# Shaping a helical minibinder against a STAS domain

The starting design was a 64-residue minibinder that laid its first and third helices against a STAS domain-containing protein from Actinomadura.

Target sequence: MQQVHLRVSRQPTGRLVSVAGVLDLATAPALERCLQALLDGPGGQITVDLSAVRFIDGRGLTVLLFAQRQARAQKRLLLLATPAPRVRRLLQITRTEARFAVYPPVLTTDS

Starting binder: SDLRAFFEYLAAVKGDKYSEEELKKAIRAAERFLRNYPDSPFAEDVEHSYPILKRRLKRVRAAQ

A model of the two together, with the target as the first chain:
């Protein structure tokens, strides 16, 4: 059974969403609702940890793109942390990598 | 191009819930993409979603 696991936690700079498993047509709406709730709430950085994502499809990508567009409109940073290889490849072949701030597991914007 | 066609397909699969009509449209978009771009790197993506769309259509029809 394809599943996604989401965990929201606090960071000094804002909120962290940790994503594990599969982000596809069936599971991406859960992340969309989670990110929408954070975007509707108090300002601050939103970090999406994608290191444990085993698979992502275009539906998962559209959730990230829409969240990025909203964050930009609110002048908030949306950071993709440690995207797994499948995520990096999808960003690359869709030519959307430049739309995102992407970092390794350590968030360098706070140092 | 296959990139433009892929994003057109993605527009058809956007959203959380789908009506029967929306599912039929999404399924046709998936089939058209695979027919027109079988060698595209995006074909795997569309092939992954296709059975999900088909199962959802079956469920929506069974719930009526």
């Amino acid at each position: 059974m394809q599943q996604v696991h989401l965990r929201v936690s606090r960071q000094p700079t804002g909120r962290l969403v940790s994503v594990a498993g599969v982000l596809d047509l069936a599971t991406a709406p859960a992340l969309e609702r989670c990110l929408q709730a954070l975007l509707d709430g108090p300002g601050g950085q939103i970090t999406v940890d994608l290191s444990a994502v085993r698979f992502i499809d275009g539906r998962g990508l559209t959730v990230l793109l829409f969240a990025q567009r909203q964050a930009r409109a609110q002048k908030r940073l949306l950071l993709l942390a440690t995207p797994a290889p499948r995520v990096r490849r999808l960003l690359q072949i869709t030519r959307t990598e430049a739309r995102f701030a992407v970092y390794p597991p350590v968030l360098t914007t706070d140092s | 191009s296959d990139l433009r066609a892929f994003f057109e397909y993605l527009a058809a699969v956007k959203g959380d819930k789908y009506s029967e009509e929306e599912l039929k449209k999404a399924i046709r978009a998936a089939e058209r993409f695979l027919r027109n771009y079988p060698d595209s790197p995006f074909a795997e993506d569309v092939e992954h979603s296709y059975p999900i769309l088909k199962r959802r259509l079956k469920r929506v029809r069974a719930a009526q």

The binder's first helix ran from the target's Thr94 and Arg95 past Gly58 toward Arg59. Its third helix crossed the target's Ile93, Phe55 and Asp57 and reached the loop bearing Asp24 and Leu25.

All structures and outcomes here are model predictions, untested by experiment. Each variant carried several replacements in the binder and was compared with the parent sequence, the best design up to that point.

## The loop after helix 1 and its neighbors

The first variant had valine in place of Gly15, glutamate in place of Asp16 and aspartate in place of Arg56, and it came out far behind in the prediction. Gly15's backbone had hydrogen-bonded to the target's Arg59, which valine only grazed. Asp16 had formed a salt bridge with target Arg33, whereas the longer glutamate sat near Glu32, a like charge. Position 56 also lost its contact with the target's Leu25.

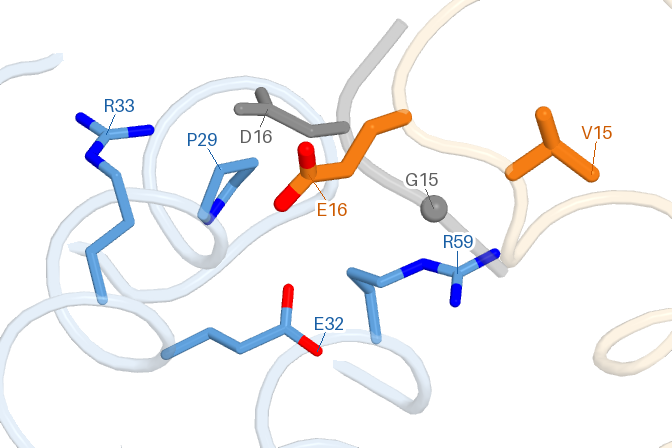
Glutamate in place of Asp16 and valine in place of Gly15 near target Pro29, Glu32, Arg33 and Arg59, with old side chains gray, new ones orange and target residues blue. Here and below, any dashes link polar atoms that lie close in one sampled model; the text counts only contacts that most of the models share.

Serine in place of Asp16, with aspartate in place of Phe42, was predicted to destabilize the complex severely, and the model could not place the binder reliably. Phe42 had rested on the target's Ile93 and Thr94, a largely nonpolar patch that would probably be a poor home for a carboxylate.

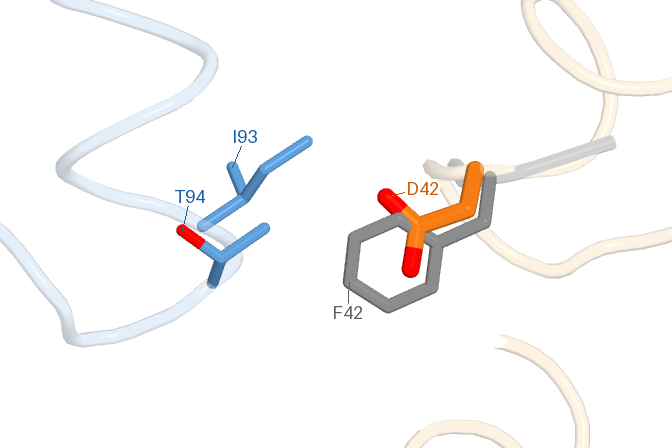
Aspartate in place of Phe42, overlaid on the parent's pose, with target Ile93 and Thr94.

Alanine in place of Leu10 and phenylalanine in place of both Tyr18 and Arg56 also came out well behind, with no dependable predicted pose. Leu10 had covered the target's Gly58 and Thr62. Glycine has no side chain and lets a partner approach closely, but alanine may have been too short to reach it.

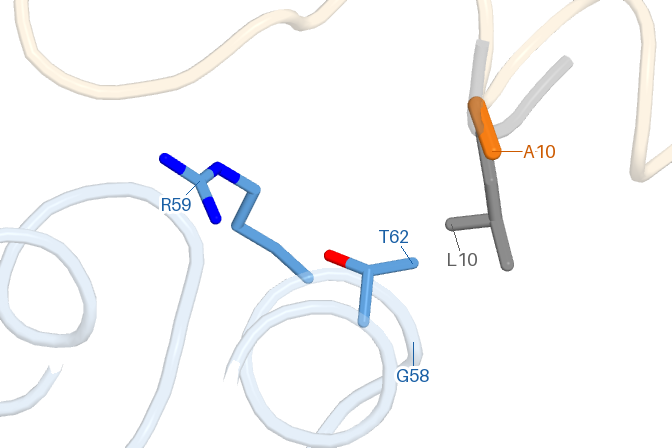
Alanine in place of Leu10, overlaid on the parent's pose, with target Gly58, Arg59 and Thr62.

## Along helix 1 and across to helix 3

A variant with arginine in place of Leu3, lysine in place of Ala11 and arginine in place of Lys17 was predicted to stabilize the complex. Like leucine, Arg3 lay against the target's Thr94 and Arg95, although it brought a positive charge near the latter. Positions 11 and 17 had no lasting target contact before or after, so the contacts did not explain the gain. All three replacements entered the parent sequence.

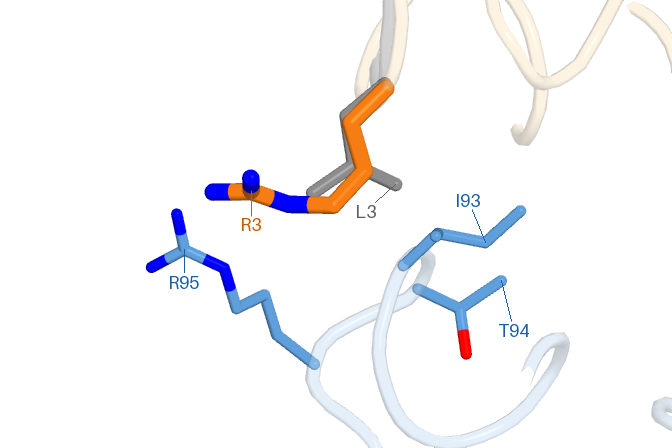
Arginine in place of Leu3, with target Ile93, Thr94 and Arg95.

Asparagine in place of Leu10, tyrosine in place of Lys14 and arginine in place of His48 together fell far behind in the prediction, leaving the binding mode unresolved. Lys14's backbone had bonded to the target's Arg59, while His48 had hydrogen-bonded to target Asp24 and leaned on Phe55. Arginine can pair with aspartate, but perhaps could not reproduce that compact ring's fit, and position 10 had again lost its nonpolar bulk.

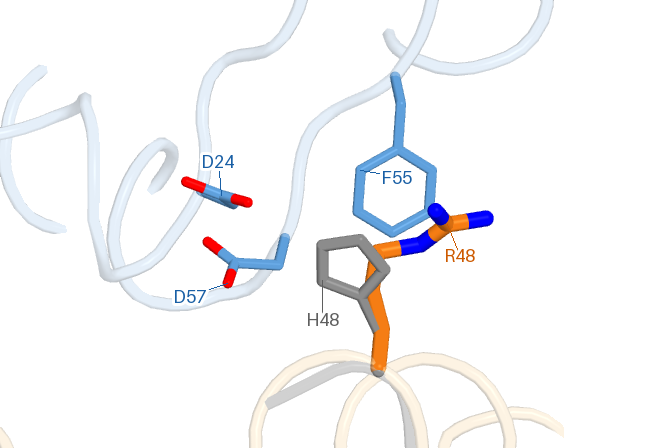
Arginine in place of His48, overlaid on the parent's pose, with target Asp24, Phe55 and Asp57.

With isoleucine in place of Phe7, threonine in place of Phe42 and tryptophan in place of Glu44, the complex was predicted to be greatly destabilized. No reliable pose emerged. Glu44 had made no consistent contact, but both phenylalanines had touched the target's Thr94, and smaller, branched side chains plausibly left it poorly covered.

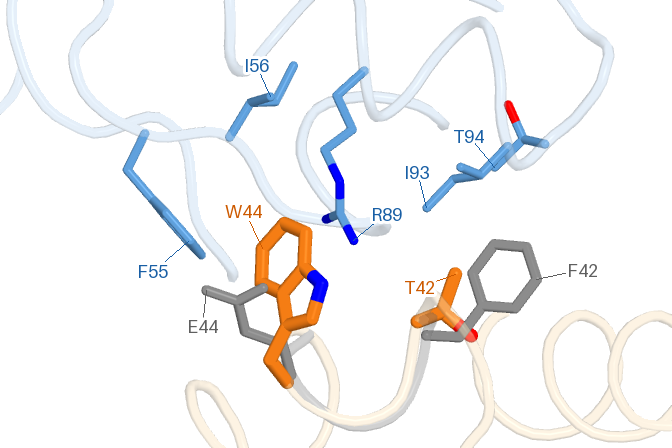
Tryptophan in place of Glu44 and threonine in place of Phe42, overlaid on the parent's pose, with target Phe55, Ile56, Arg89, Ile93 and Thr94.

## Around the target's Asp57 and Arg86

Serine in place of Asp16, isoleucine in place of Asp45 and aspartate in place of Ser49 came out ahead in the prediction, and all three were carried forward. Asp45 had hydrogen-bonded to the backbone of target Gly58, but at the price of sitting beside the negative Asp57. Isoleucine packed against Asp57 without that repulsion. Charge alone could not account for the result, however: Asp49 traded serine's hydrogen bond to Asp57 for a new like-charge encounter, while packing against that residue and target Leu25. Ser16 gave up the salt bridge to target Arg33.

Contacts shifted elsewhere too. The binder's Pro41 met target Ile93, Glu44 formed a salt bridge with target Arg86, and Arg56 bonded to the backbone of target Leu25. Meanwhile, Leu10 and Gly15 let go of the target's Thr62 and Arg59, respectively.

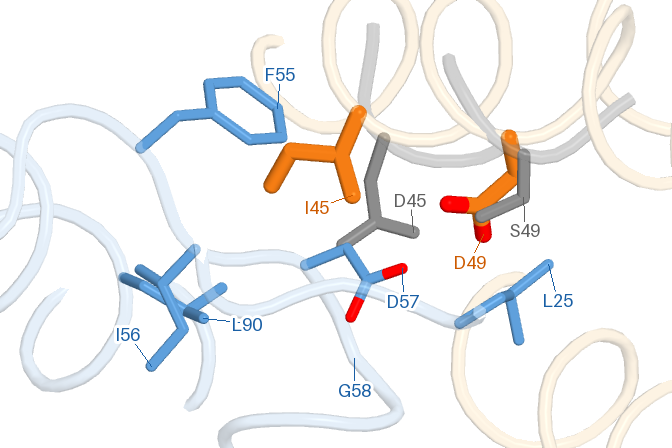
Isoleucine in place of Asp45 and aspartate in place of Ser49, with target Leu25, Phe55, Asp57 and Gly58.

Asparagine in place of Glu44, glutamate in place of Ile45 and isoleucine in place of Arg56 were predicted to destabilize the complex sharply. The pose was uncertain, but the chemistry suggested several costs: no charge to pair with target Arg86, an acid restored near target Asp57, and no side-chain donor for the backbone of target Leu25.

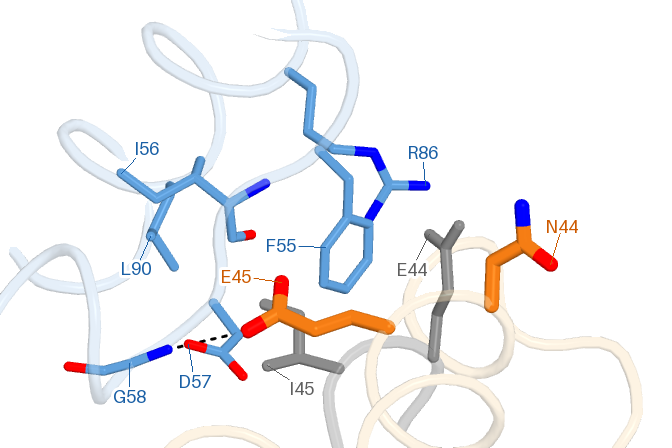
Glutamate in place of Ile45 and asparagine in place of Glu44, with target Phe55, Asp57 and Arg86.

The prediction put leucine in place of Phe7, paired with lysine in place of Glu44, far behind, again without a settled pose. Glu44 had touched the target's Phe55 and paired with Arg86, so reversing its charge probably turned attraction into repulsion. Leucine also removed a ring from beside target Thr94.

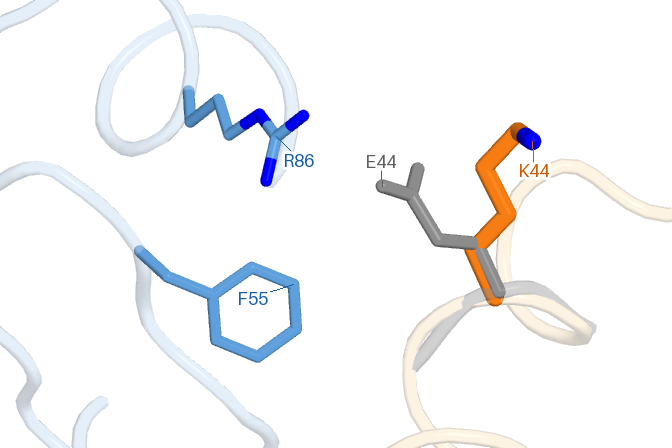
Lysine in place of Glu44, overlaid on the parent's pose, with target Phe55 and Arg86.

## The target's Thr94 patch and Leu25 loop

Tyrosine in place of both Phe7 and Arg56, with aspartate in place of Phe42, was predicted to destabilize the complex substantially. Tyr56 preserved arginine's packing and backbone hydrogen bond with target Leu25. Asp42 found a salt bridge to target Arg89 but left Ile93 and Thr94. Tyr7 also lost target Thr94, and Arg3 lost both Thr94 and Arg95. Fresh packing by the binder's Phe6 and Ile45, even with the new ion pair, apparently could not compensate.

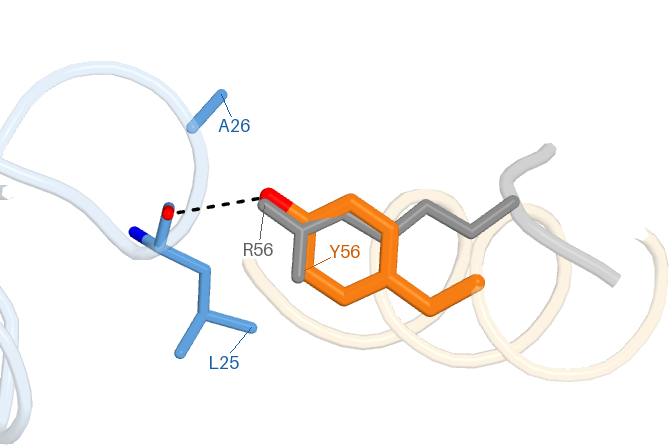
Tyrosine in place of Arg56, with target Leu25 and Ala26.

Valine in place of both Phe6 and Phe42, plus glutamate in place of Arg56, landed far behind in the prediction, with no trustworthy placement. The two rings had covered the target's Gly58, Ile93 and Thr94. Valine is nonpolar too, but probably lacked their reach.

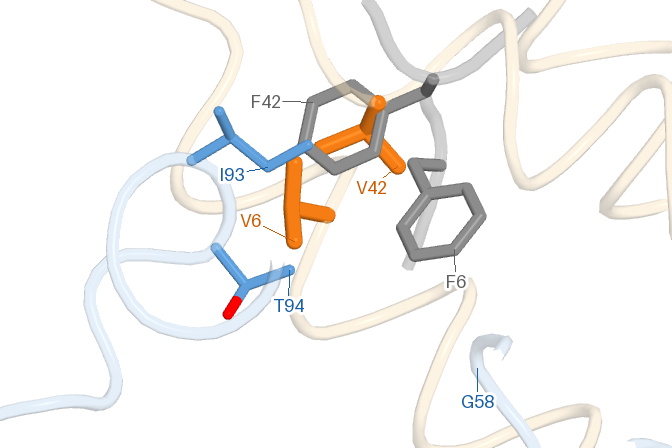
Valine in place of Phe42 and Phe6, with target Gly58, Ile93 and Thr94.

Leucine in place of Arg3 and asparagine in place of Asp49 were predicted to destabilize the complex markedly, and the pose became uncertain. The old contacts offered little explanation, since both replacements removed like-charge pairings, with the target's Arg95 and Asp57, and leucine had packed at position 3 in the starting design.

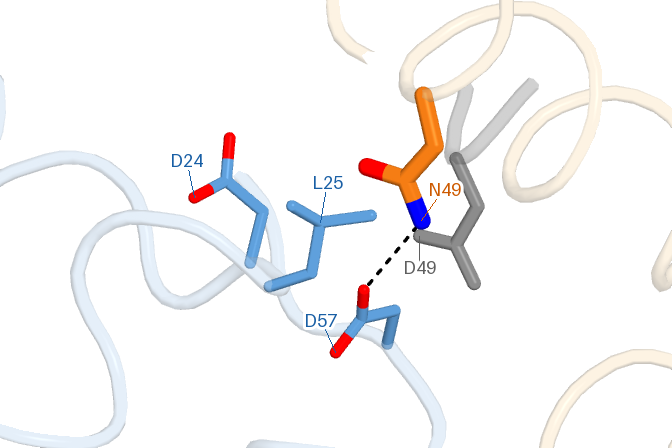
Asparagine in place of Asp49, with target Asp24, Leu25 and Asp57.

## The target's Gly58 helix and its surroundings

Tyrosine in place of Phe6, with asparagine in place of Lys14, was predicted to stabilize the complex. Tyr6 lost contact with target Thr94 but stayed against Gly58 and added a hydrogen bond to its backbone. Lys14 had no steady contact in this parent, whereas Asn14 hydrogen-bonded to the target's Arg59 and Thr62, a role suited to an amide that both donates and accepts. The binder's Ile45 also reached target Phe55. Either replacement may have driven the gain, and both joined the parent sequence.

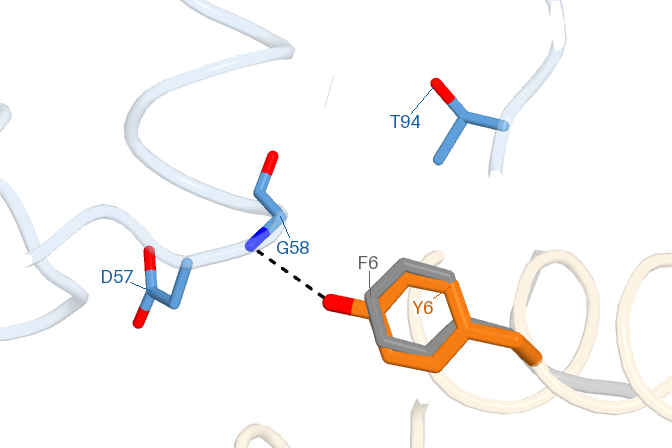
Tyrosine in place of Phe6, with target Asp57, Gly58 and Thr94.

Glutamine in place of Asn14, phenylalanine in place of Ile45 and methionine in place of Leu53 came out far behind in the prediction. Gln14 kept the bond to target Arg59 but missed Thr62, and Met53 stayed on target Leu25. Phe45 extended its packing to the target's Ile56, Leu90 and Ile93, yet Asp49 and Arg56 lost their respective contacts with target Asp57 and Leu25. The larger ring may have pried the rest of helix 3 away.

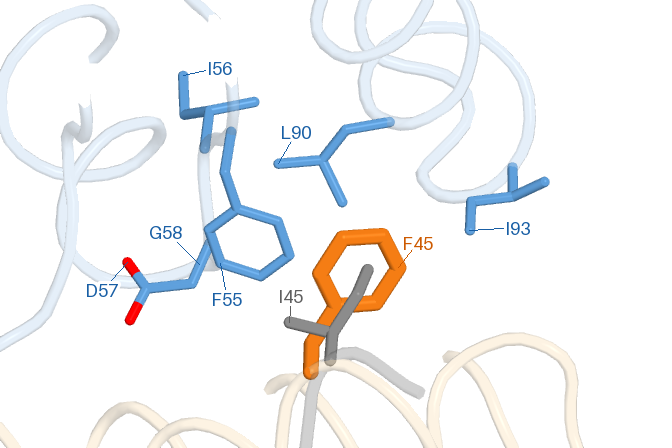
Phenylalanine in place of Ile45, with target Phe55, Ile56, Asp57, Leu90 and Ile93.

## The binder's N-terminus and helix 3

Glutamate in place of Arg3, alongside valine in place of Ile52, was predicted to destabilize the complex heavily and gave no clear pose. An acid near the target's Arg95 looked complementary, but it may have packed less well than arginine, and valine shortened a side chain that had touched target Leu25.

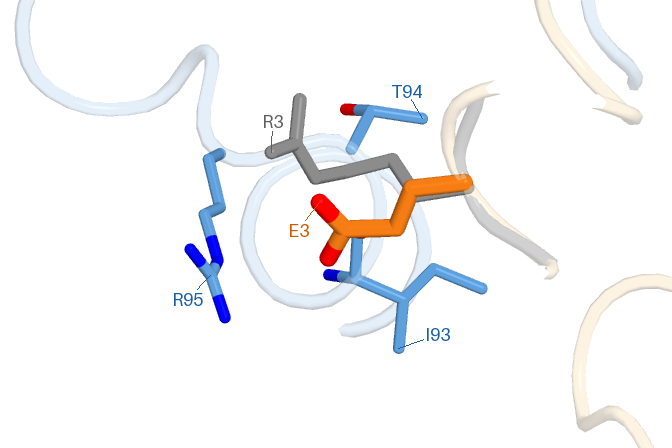
Glutamate in place of Arg3, overlaid on the parent's pose, with target Ile93, Thr94 and Arg95.

Lysine in place of Arg3, glycine in place of Phe42 and glutamate in place of Arg56 came out a long way behind, with the predicted placement unreliable. Lysine conserved the charge, but glycine removed the whole side chain covering target Ile93 and Thr94 and could have loosened the helix. Glutamate could not donate arginine's hydrogen bond to target Leu25.

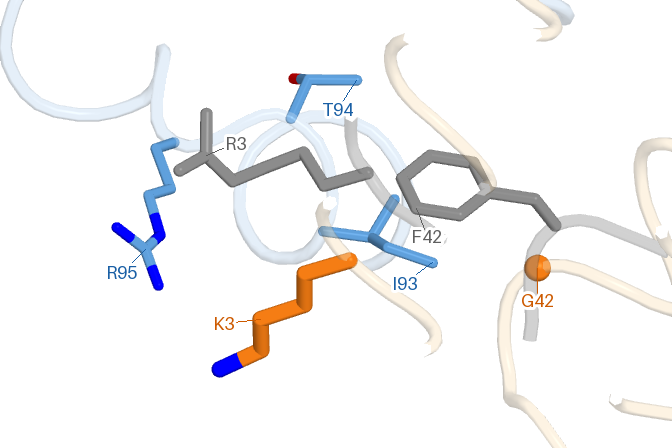
Lysine in place of Arg3 and glycine in place of Phe42, with target Ile93, Thr94 and Arg95.

Glutamate in place of Arg3, with tyrosine in place of both Phe7 and Leu53, was predicted to destabilize the complex strongly, leaving its geometry in doubt. Positions 3 and 7 had rested on the target's Thr94, and position 53 on its Leu25. Tyrosine's extra bulk and hydroxyl may have suited neither site.

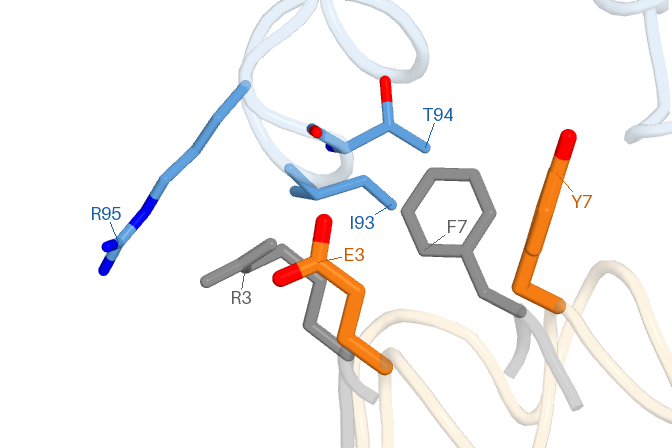
Glutamate in place of Arg3 and tyrosine in place of Phe7, overlaid on the parent's pose, with target Ile93, Thr94 and Arg95.

## What this target wants from a binder

The best design was the variant that introduced Tyr6 and Asn14, and it also carried Arg3, Lys11, Ser16, Arg17, Ile45 and Asp49. It came out far ahead of the start in the prediction, with a confidently modelled interface in which Arg17 now formed a salt bridge with the target's Glu32.

Final binder: SDRRAYFEYLKAVNGSRYSEEELKKAIRAAERFLRNYPDSPFAEIVEHDYPILKRRLKRVRAAQ

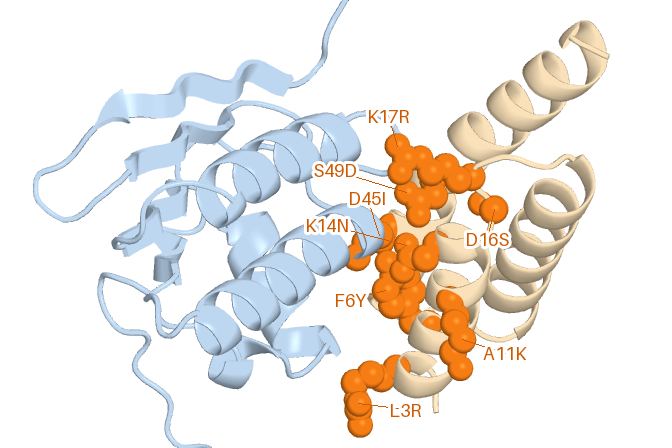
The whole final complex, with the target pale blue, the binder pale orange and side chains that differ from the start as orange spheres.

Because replacements always came in groups, the preferences at single positions remain inferences. The predictions favored phenylalanines at binder positions 7 and 42 over the target's Ile93 and Thr94 patch, with Arg3 alongside. At the target's Gly58 helix, they favored Leu10 for packing, Tyr6 for packing and a backbone hydrogen bond, and Asn14 to bridge Arg59 and Thr62.

Along helix 3, the favored binder offered Glu44 to target Arg86, the medium-sized nonpolar Ile45 to Phe55 and Asp57, and His48 to Asp24. It retained Asp49 despite the nearby like charge, and surrounded target Leu25 with Ile52, Leu53 and Arg56.

The predictions argued against shrinking the side chains at binder positions 10 and 42, putting an acid or a large ring at 45, removing the negative charge at 44, or replacing Phe7 or Arg56. Above all, they disfavored variants that bought a new contact while loosening the hold on the target's Thr94 or Leu25.